A phenylalanine, set in a short helical stretch beside a leucine and a lysine, stands out in this site on an RNA-binding protein from Caldimicrobium. Nearby strands carry a mix of hydrophobic and charged residues, and the binder is an antibody Fv. All structures and binding effects here come from computer modelling, and none is measured.

Target, possibly a single domain of the protein: MCQAKIWVRVKGEEREVARDITQLEVKGDSLLLKTFFEAPKEIKGRIKEIDFLKGKVIIEADEFPQ

Starting antibody: VH: QVQLQESGPGLVKPSETLSLTCTVSGGSISSVFSQWGWIRQPPGKGLEWIGSISHNGRADYNPSLKSRVTISVDTSKNQFSLKMNSMTAADTAVYYCARASIPIDKKGVIQLIFYFDYWGQGTLVTVSS VL: QSALTQPPSVSGAPGQRVAISCTGSSANIGFSNYVHWYQQLPRTAPKLLIYGNNKRASGVPDRFSGSQSGTSASLVITGLQPEDEADYFCQSIDDSLDALVFGTGTKVTVL

Antibody residues are marked H: (heavy) or L: (light) and numbered sequentially along each chain; target residues have no prefix. Each mutant is built on and compared with the reference, the best design so far, which changes only when a mutant ranks higher.

What does L:S32->T do in CDR-L1, where the serine only brushes M1, C2 and Q3?

Result: The ranking holds level. Threonine grazes M1 and C2, so its extra methyl group seems to find little to do.

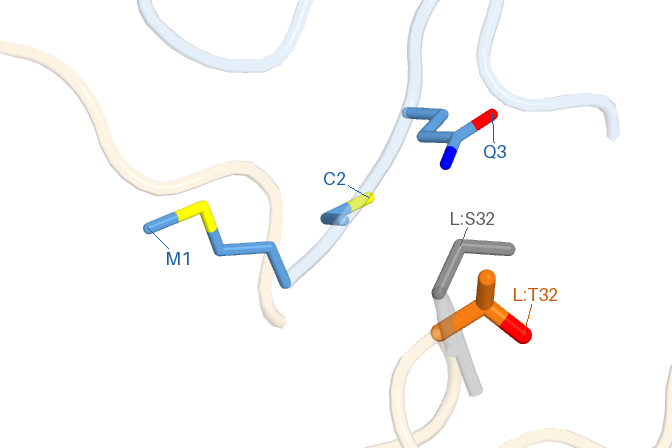
L:S32->T near M1, C2 and Q3, with the old side chain gray, the new one orange and target residues blue. Dashes in these pictures mark polar contacts in a single prediction; some don't hold up in repeat predictions, and the text doesn't count them.

How do H:V109->L and H:F114->L fare together? In CDR-H3, the valine lies against Q23 and E25, and the phenylalanine against F52.

Result: The prediction is about the same. H:L109 keeps Q23 but not E25, and H:L114 still meets F52, suggesting that both positions tolerate another hydrophobic shape.

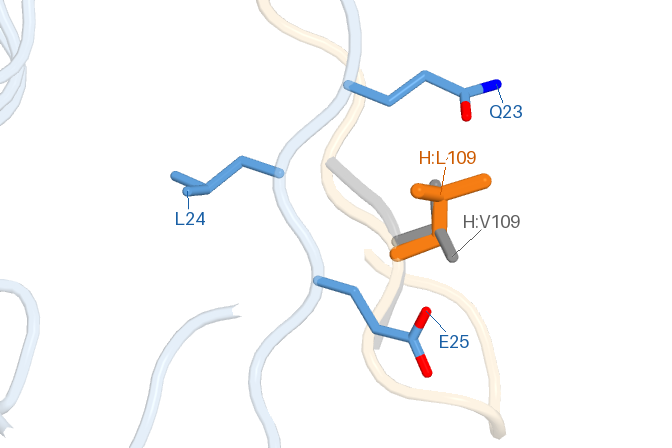
H:V109->L beside Q23, L24 and E25.

What follows from H:I102->Y, H:G108->M and H:I113->Y, all in CDR-H3? H:I102 contacts I50 and F52, H:G108 hydrogen-bonds to V26 backbone to backbone, and H:I113 skims F52.

Result: This mutant ties with the reference. Methionine keeps the backbone bond and leans on V26, H:Y102 retains only I50, and H:Y113 has no lasting contact. Neighbouring gains and losses may cancel out.

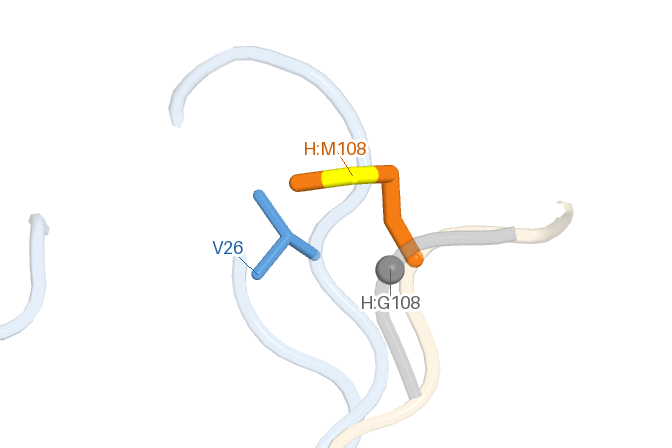
H:G108->M next to V26.

What is the effect of H:S101->Y, at a CDR-H3 position with no consistent target contact?

Result: The rank hardly moves. Tyrosine does not engage the target either, which probably explains why.

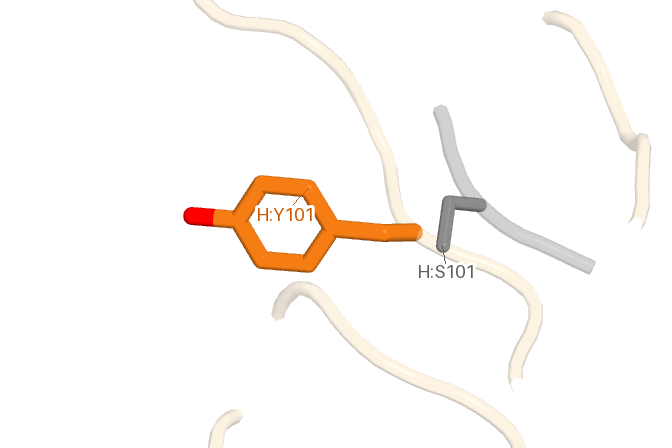
H:S101->Y, with no target residue near enough to draw.

How does H:I102->Y behave alone, replacing the isoleucine that rests on I50 and F52?

Result: It comes out even. The ring meets both residues, while H:F33 loses I50 and L:Y34 picks up C2. The larger side chain appears to reshuffle contacts without net benefit.

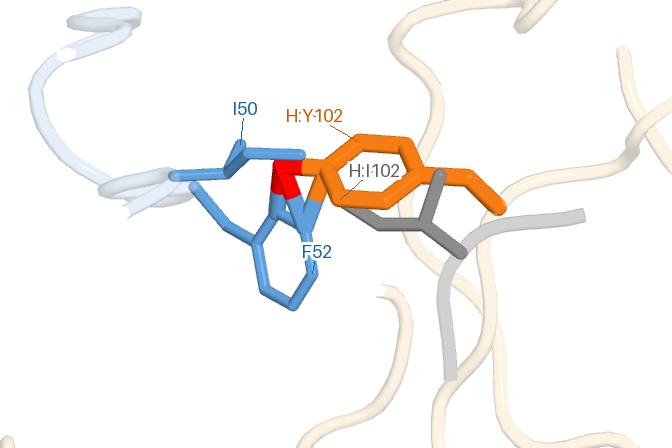
H:I102->Y with I50 and F52.

What happens with L:F31->Y, which adds a hydroxyl to the CDR-L1 ring lying against Q3?

Result: The prediction shows no real change. Tyrosine keeps the contact and hydrogen-bonds to Q3, but such a bond may do little more than replace one with water.

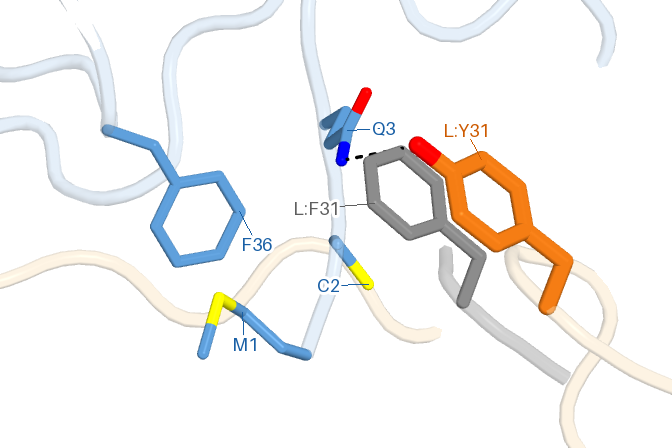
L:F31->Y among M1, C2, Q3 and F36.

Where does H:Q35->E rank? This CDR-H1 glutamine hydrogen-bonds to the I50 backbone and sits against F52.

Result: It comes out ahead in the prediction and becomes the reference. Glutamate still touches F52 and now bonds to that residue's backbone, while H:A100 gains F52 and H:F114 gains L53. A carboxylate is a good acceptor for a backbone NH, and a closer fit around the helix may outweigh the like charge of nearby D51.

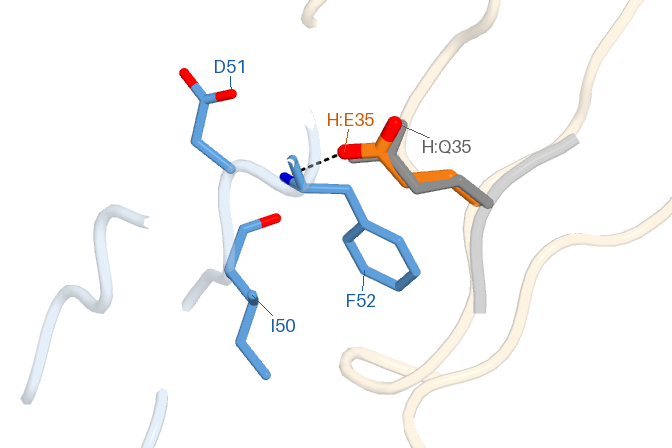
H:Q35->E with I50, D51 and F52.

What comes of H:E35->Y with L:F31->I? The glutamate engages the ring and backbone of F52, and L:F31 now only grazes M1.

Result: The pair ranks lower. Tyrosine bonds to and rests on I50 instead, and L:I31 forms a backbone hydrogen bond with M1. Although L:I93 gains F52, H:A100 and H:I102 lose it, and H:F114 loses L53. A bulky ring may disturb the fit around the helix, but neither mutation is isolated.

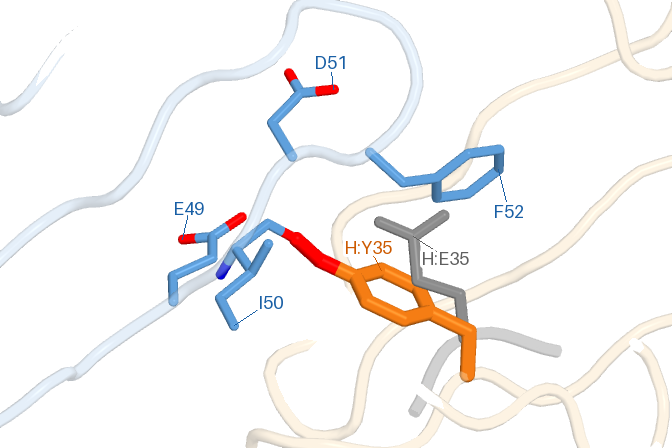
H:E35->Y beside E49, I50, D51 and F52.

How does the prediction respond to H:G108->Y, H:V109->F and L:F31->W? The glycine bonds to the V26 backbone, the valine contacts Q23 and E25, and L:F31 brushes M1.

Result: The mutant falls behind. All three new rings merely skim the target, and the backbone bonds from H:108 to V26 and H:I110 to L24 disappear. Adjacent aromatics plausibly pull CDR-H3 off this strand, though the tryptophan could also contribute.

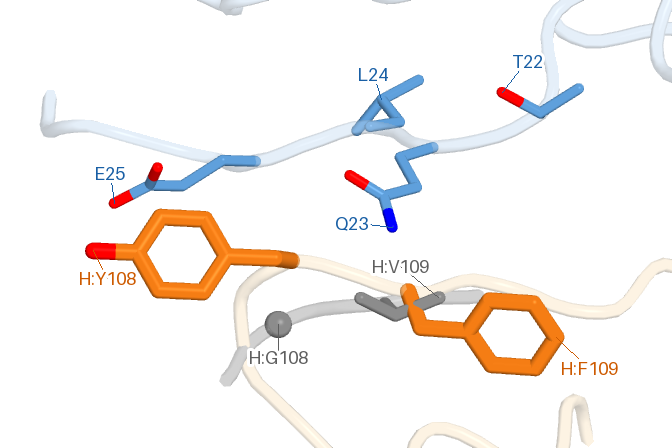
H:G108->Y and H:V109->F near T22, Q23, L24 and E25, with the old binder laid onto the new pose.

What do H:S101->H and H:I102->P do together? The serine just reaches F52, and the isoleucine lies against it.

Result: They rank higher, and both are carried forward. Proline keeps the F52 contact, while histidine has no stable partner. H:L112 gains T22 and L24 but loses A4, H:A100 leaves F52, and H:E35 loses its hydrogen bond. These contacts do not clearly explain the gain; proline may stiffen the loop in a useful shape.

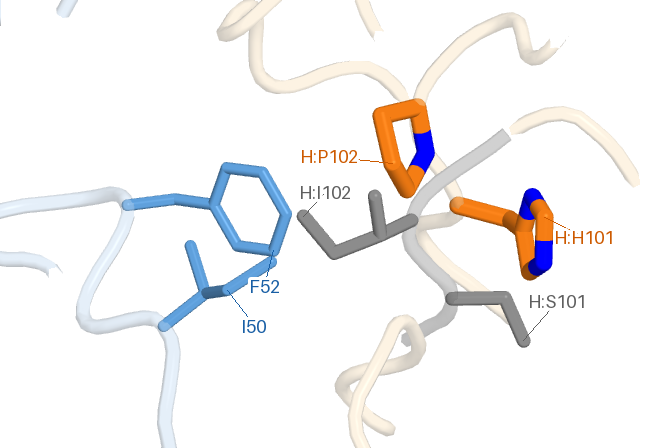
H:S101->H and H:I102->P near I50 and F52.

What is the outcome of H:L112->Y, L:F31->N and L:Y34->R? The CDR-H3 leucine nestles among I21, T22, L24 and V57 and bonds to the T22 backbone. L:F31 is now clear of the target, and L:Y34 grazes C2 and F36.

Result: This mutant comes out far behind in the prediction. H:Y112 keeps the T22 bond and V57, but trades I21 and L24 for a broad spread including A4, I50 and F52, with hydrogen bonds to the D51, G55 and K56 backbones. H:E35 loses its F52 packing, L:R34 meets C2, and L:N31 stays unengaged. Tyrosine may crowd a pocket suited to leucine, though the light-chain mutations could share responsibility.

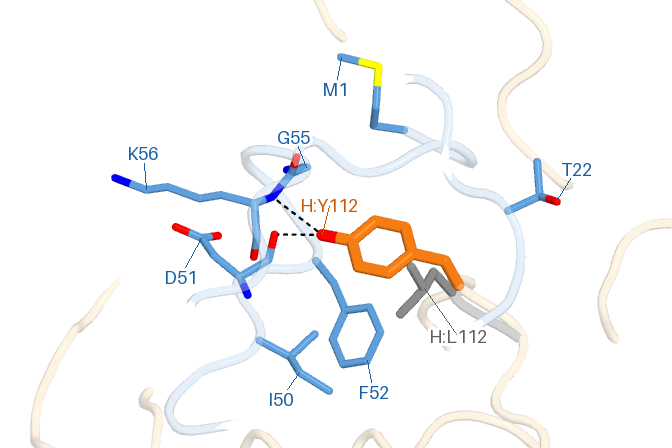
H:L112->Y with T22, I50, D51, F52, G55 and K56.

How do H:D60->Y, L:D98->T and L:L100->Y compare with the reference? The CDR-H2 aspartate touches L53 and forms a salt bridge with K54, but sits close to the like-charged D51. In CDR-L3, L:D98 brushes L53 and K54, and L:L100 brushes L53.

Result: The trio comes out ahead and forms the new reference. H:Y60 hydrogen-bonds to D51 and covers D51, L53 and K54. L:T98 settles against L53 and K54, L:Y100 meets L53, and H:A100 regains F52. Relieving repulsion and enclosing L53 probably repay the lost salt bridge, but the credit belongs to the set.

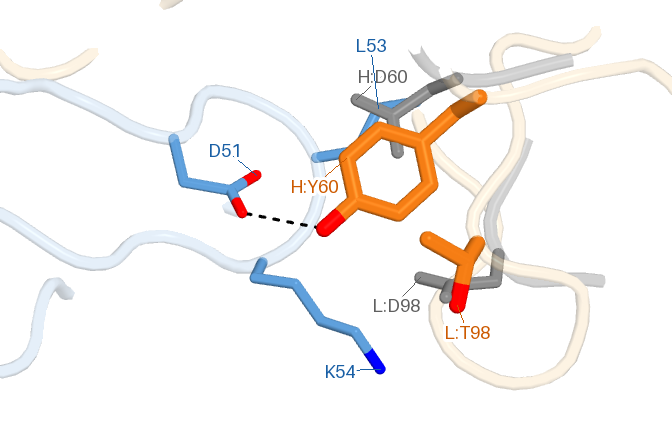
H:D60->Y and L:D98->T around D51, L53 and K54.

What results from H:E35->P, H:S52->T and H:L112->I? In this reference the glutamate again bonds to the F52 backbone and touches its ring, and the CDR-H2 serine skims L53. The leucine contacts A4, I21, T22, L24 and V57.

Result: The rank drops a long way. Neither proline nor threonine holds a target contact. Isoleucine gains Q3 but loses I21 and V57, and H:R58 loses its bond to the I50 backbone. Proline cannot supply glutamate's side-chain bond, and isoleucine branches closer to the backbone than leucine, so several causes are plausible.

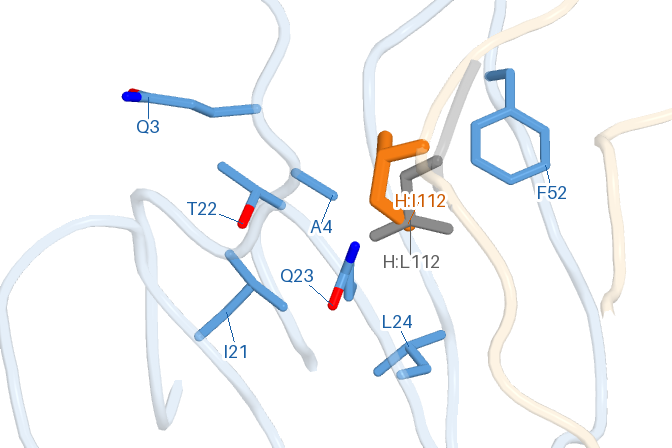
H:L112->I among Q3, A4, I21, T22, Q23, L24 and F52.

Where do H:R58->W, L:S32->L and L:Y100->F place? The CDR-H2 arginine forms salt bridges with E49 and D51 and bonds to the I50 backbone. L:S32 now has a backbone bond with C2, and L:Y100 rests on L53.

Result: They rank below the reference. Tryptophan only grazes E49, L:L32 trades C2 for D20, and L:F100 touches F52 as well as L53. Losing the positive charge beside the acidic pair is the likeliest cause, although it is not tested alone.

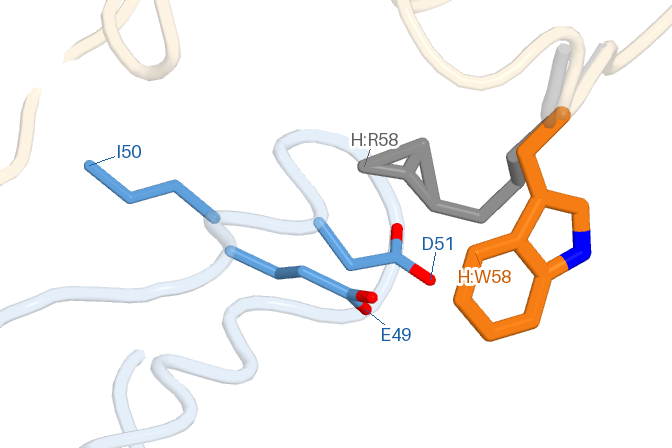
H:R58->W facing E49, I50 and D51.

What about H:G108->A with H:V109->A? Glycine bonds to the V26 backbone, and valine lies across Q23 and E25.

Result: The prediction puts this mutant behind. Those interactions survive and H:A108 adds packing with V26, although H:Q111 loses Q23. The contacts explain little. Since methionine at H:108 is tolerated in an earlier mutant, reduced coverage by the smaller H:A109 is one possibility.

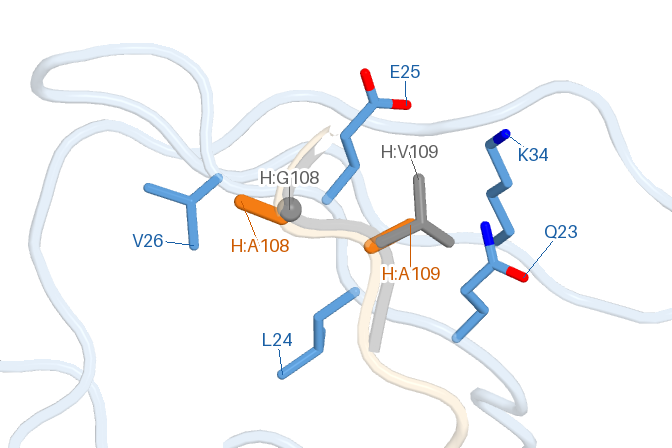
H:G108->A and H:V109->A near Q23, L24, E25, V26 and K34.

What does L:Y100->P do to a position whose ring rests on L53?

Result: It ranks lower. Proline still touches L53, but L:I93 loses that residue, H:A100 loses F52, and H:F114 exchanges I50 for L53. The aromatic ring may help organize its neighbours around the helix, or proline may distort CDR-L3.

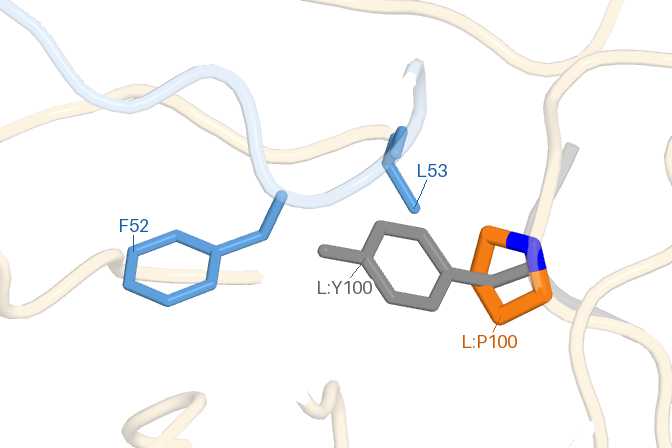
L:Y100->P beside F52 and L53.

The best design overall carries H:Q35->E, H:D60->Y, H:S101->H, H:I102->P, L:D98->T and L:L100->Y. It ranks far above the starting antibody, and its interface is predicted with confidence.

Final antibody: VH: QVQLQESGPGLVKPSETLSLTCTVSGGSISSVFSEWGWIRQPPGKGLEWIGSISHNGRAYYNPSLKSRVTISVDTSKNQFSLKMNSMTAADTAVYYCARAHPPIDKKGVIQLIFYFDYWGQGTLVTVSS VL: QSALTQPPSVSGAPGQRVAISCTGSSANIGFSNYVHWYQQLPRTAPKLLIYGNNKRASGVPDRFSGSQSGTSASLVITGLQPEDEADYFCQSIDDSLTAYVFGTGTKVTVL

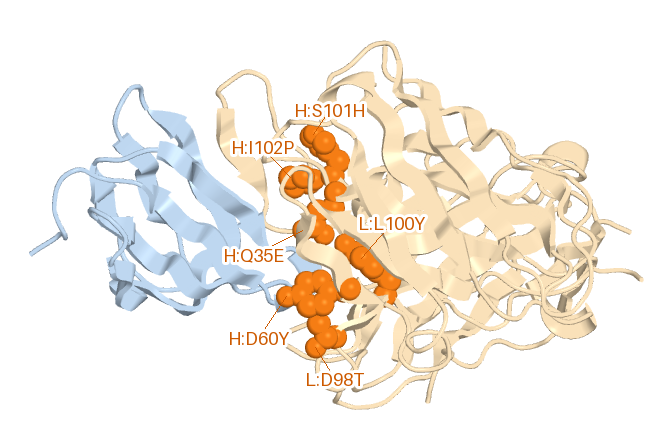
The whole final complex, with the target pale blue, the binder pale orange and side chains that differ from the start shown as orange spheres.

The predictions favor a binder that encloses F52 and L53. H:A100 and H:F114 provide nonpolar surface for F52, and glutamate at H:35 reaches its backbone. Around L53 and K54, they favor tyrosines at H:60 and L:100 together with a small neutral residue at L:98. The acidic E49 and D51 appear to want a positive partner such as H:R58.

Along the strand from T22 to V26, the predictions favor CDR-H3 backbone pairing through H:108, H:I110 and H:L112, with a medium aliphatic side chain at H:109 and leucine at H:112 reaching I21, L24 and V57. The H:H101 and H:P102 pair may help shape that loop, while conservative changes at L:31 and L:32 offer little.

They disfavor proline at L:100 and, on the evidence of combined mutants, tyrosine or proline at H:35, tryptophan at H:58, tyrosine or isoleucine at H:112, and paired aromatics or alanines at H:108 and H:109. Extra contacts that displace the existing fit are no guarantee of stronger predicted binding.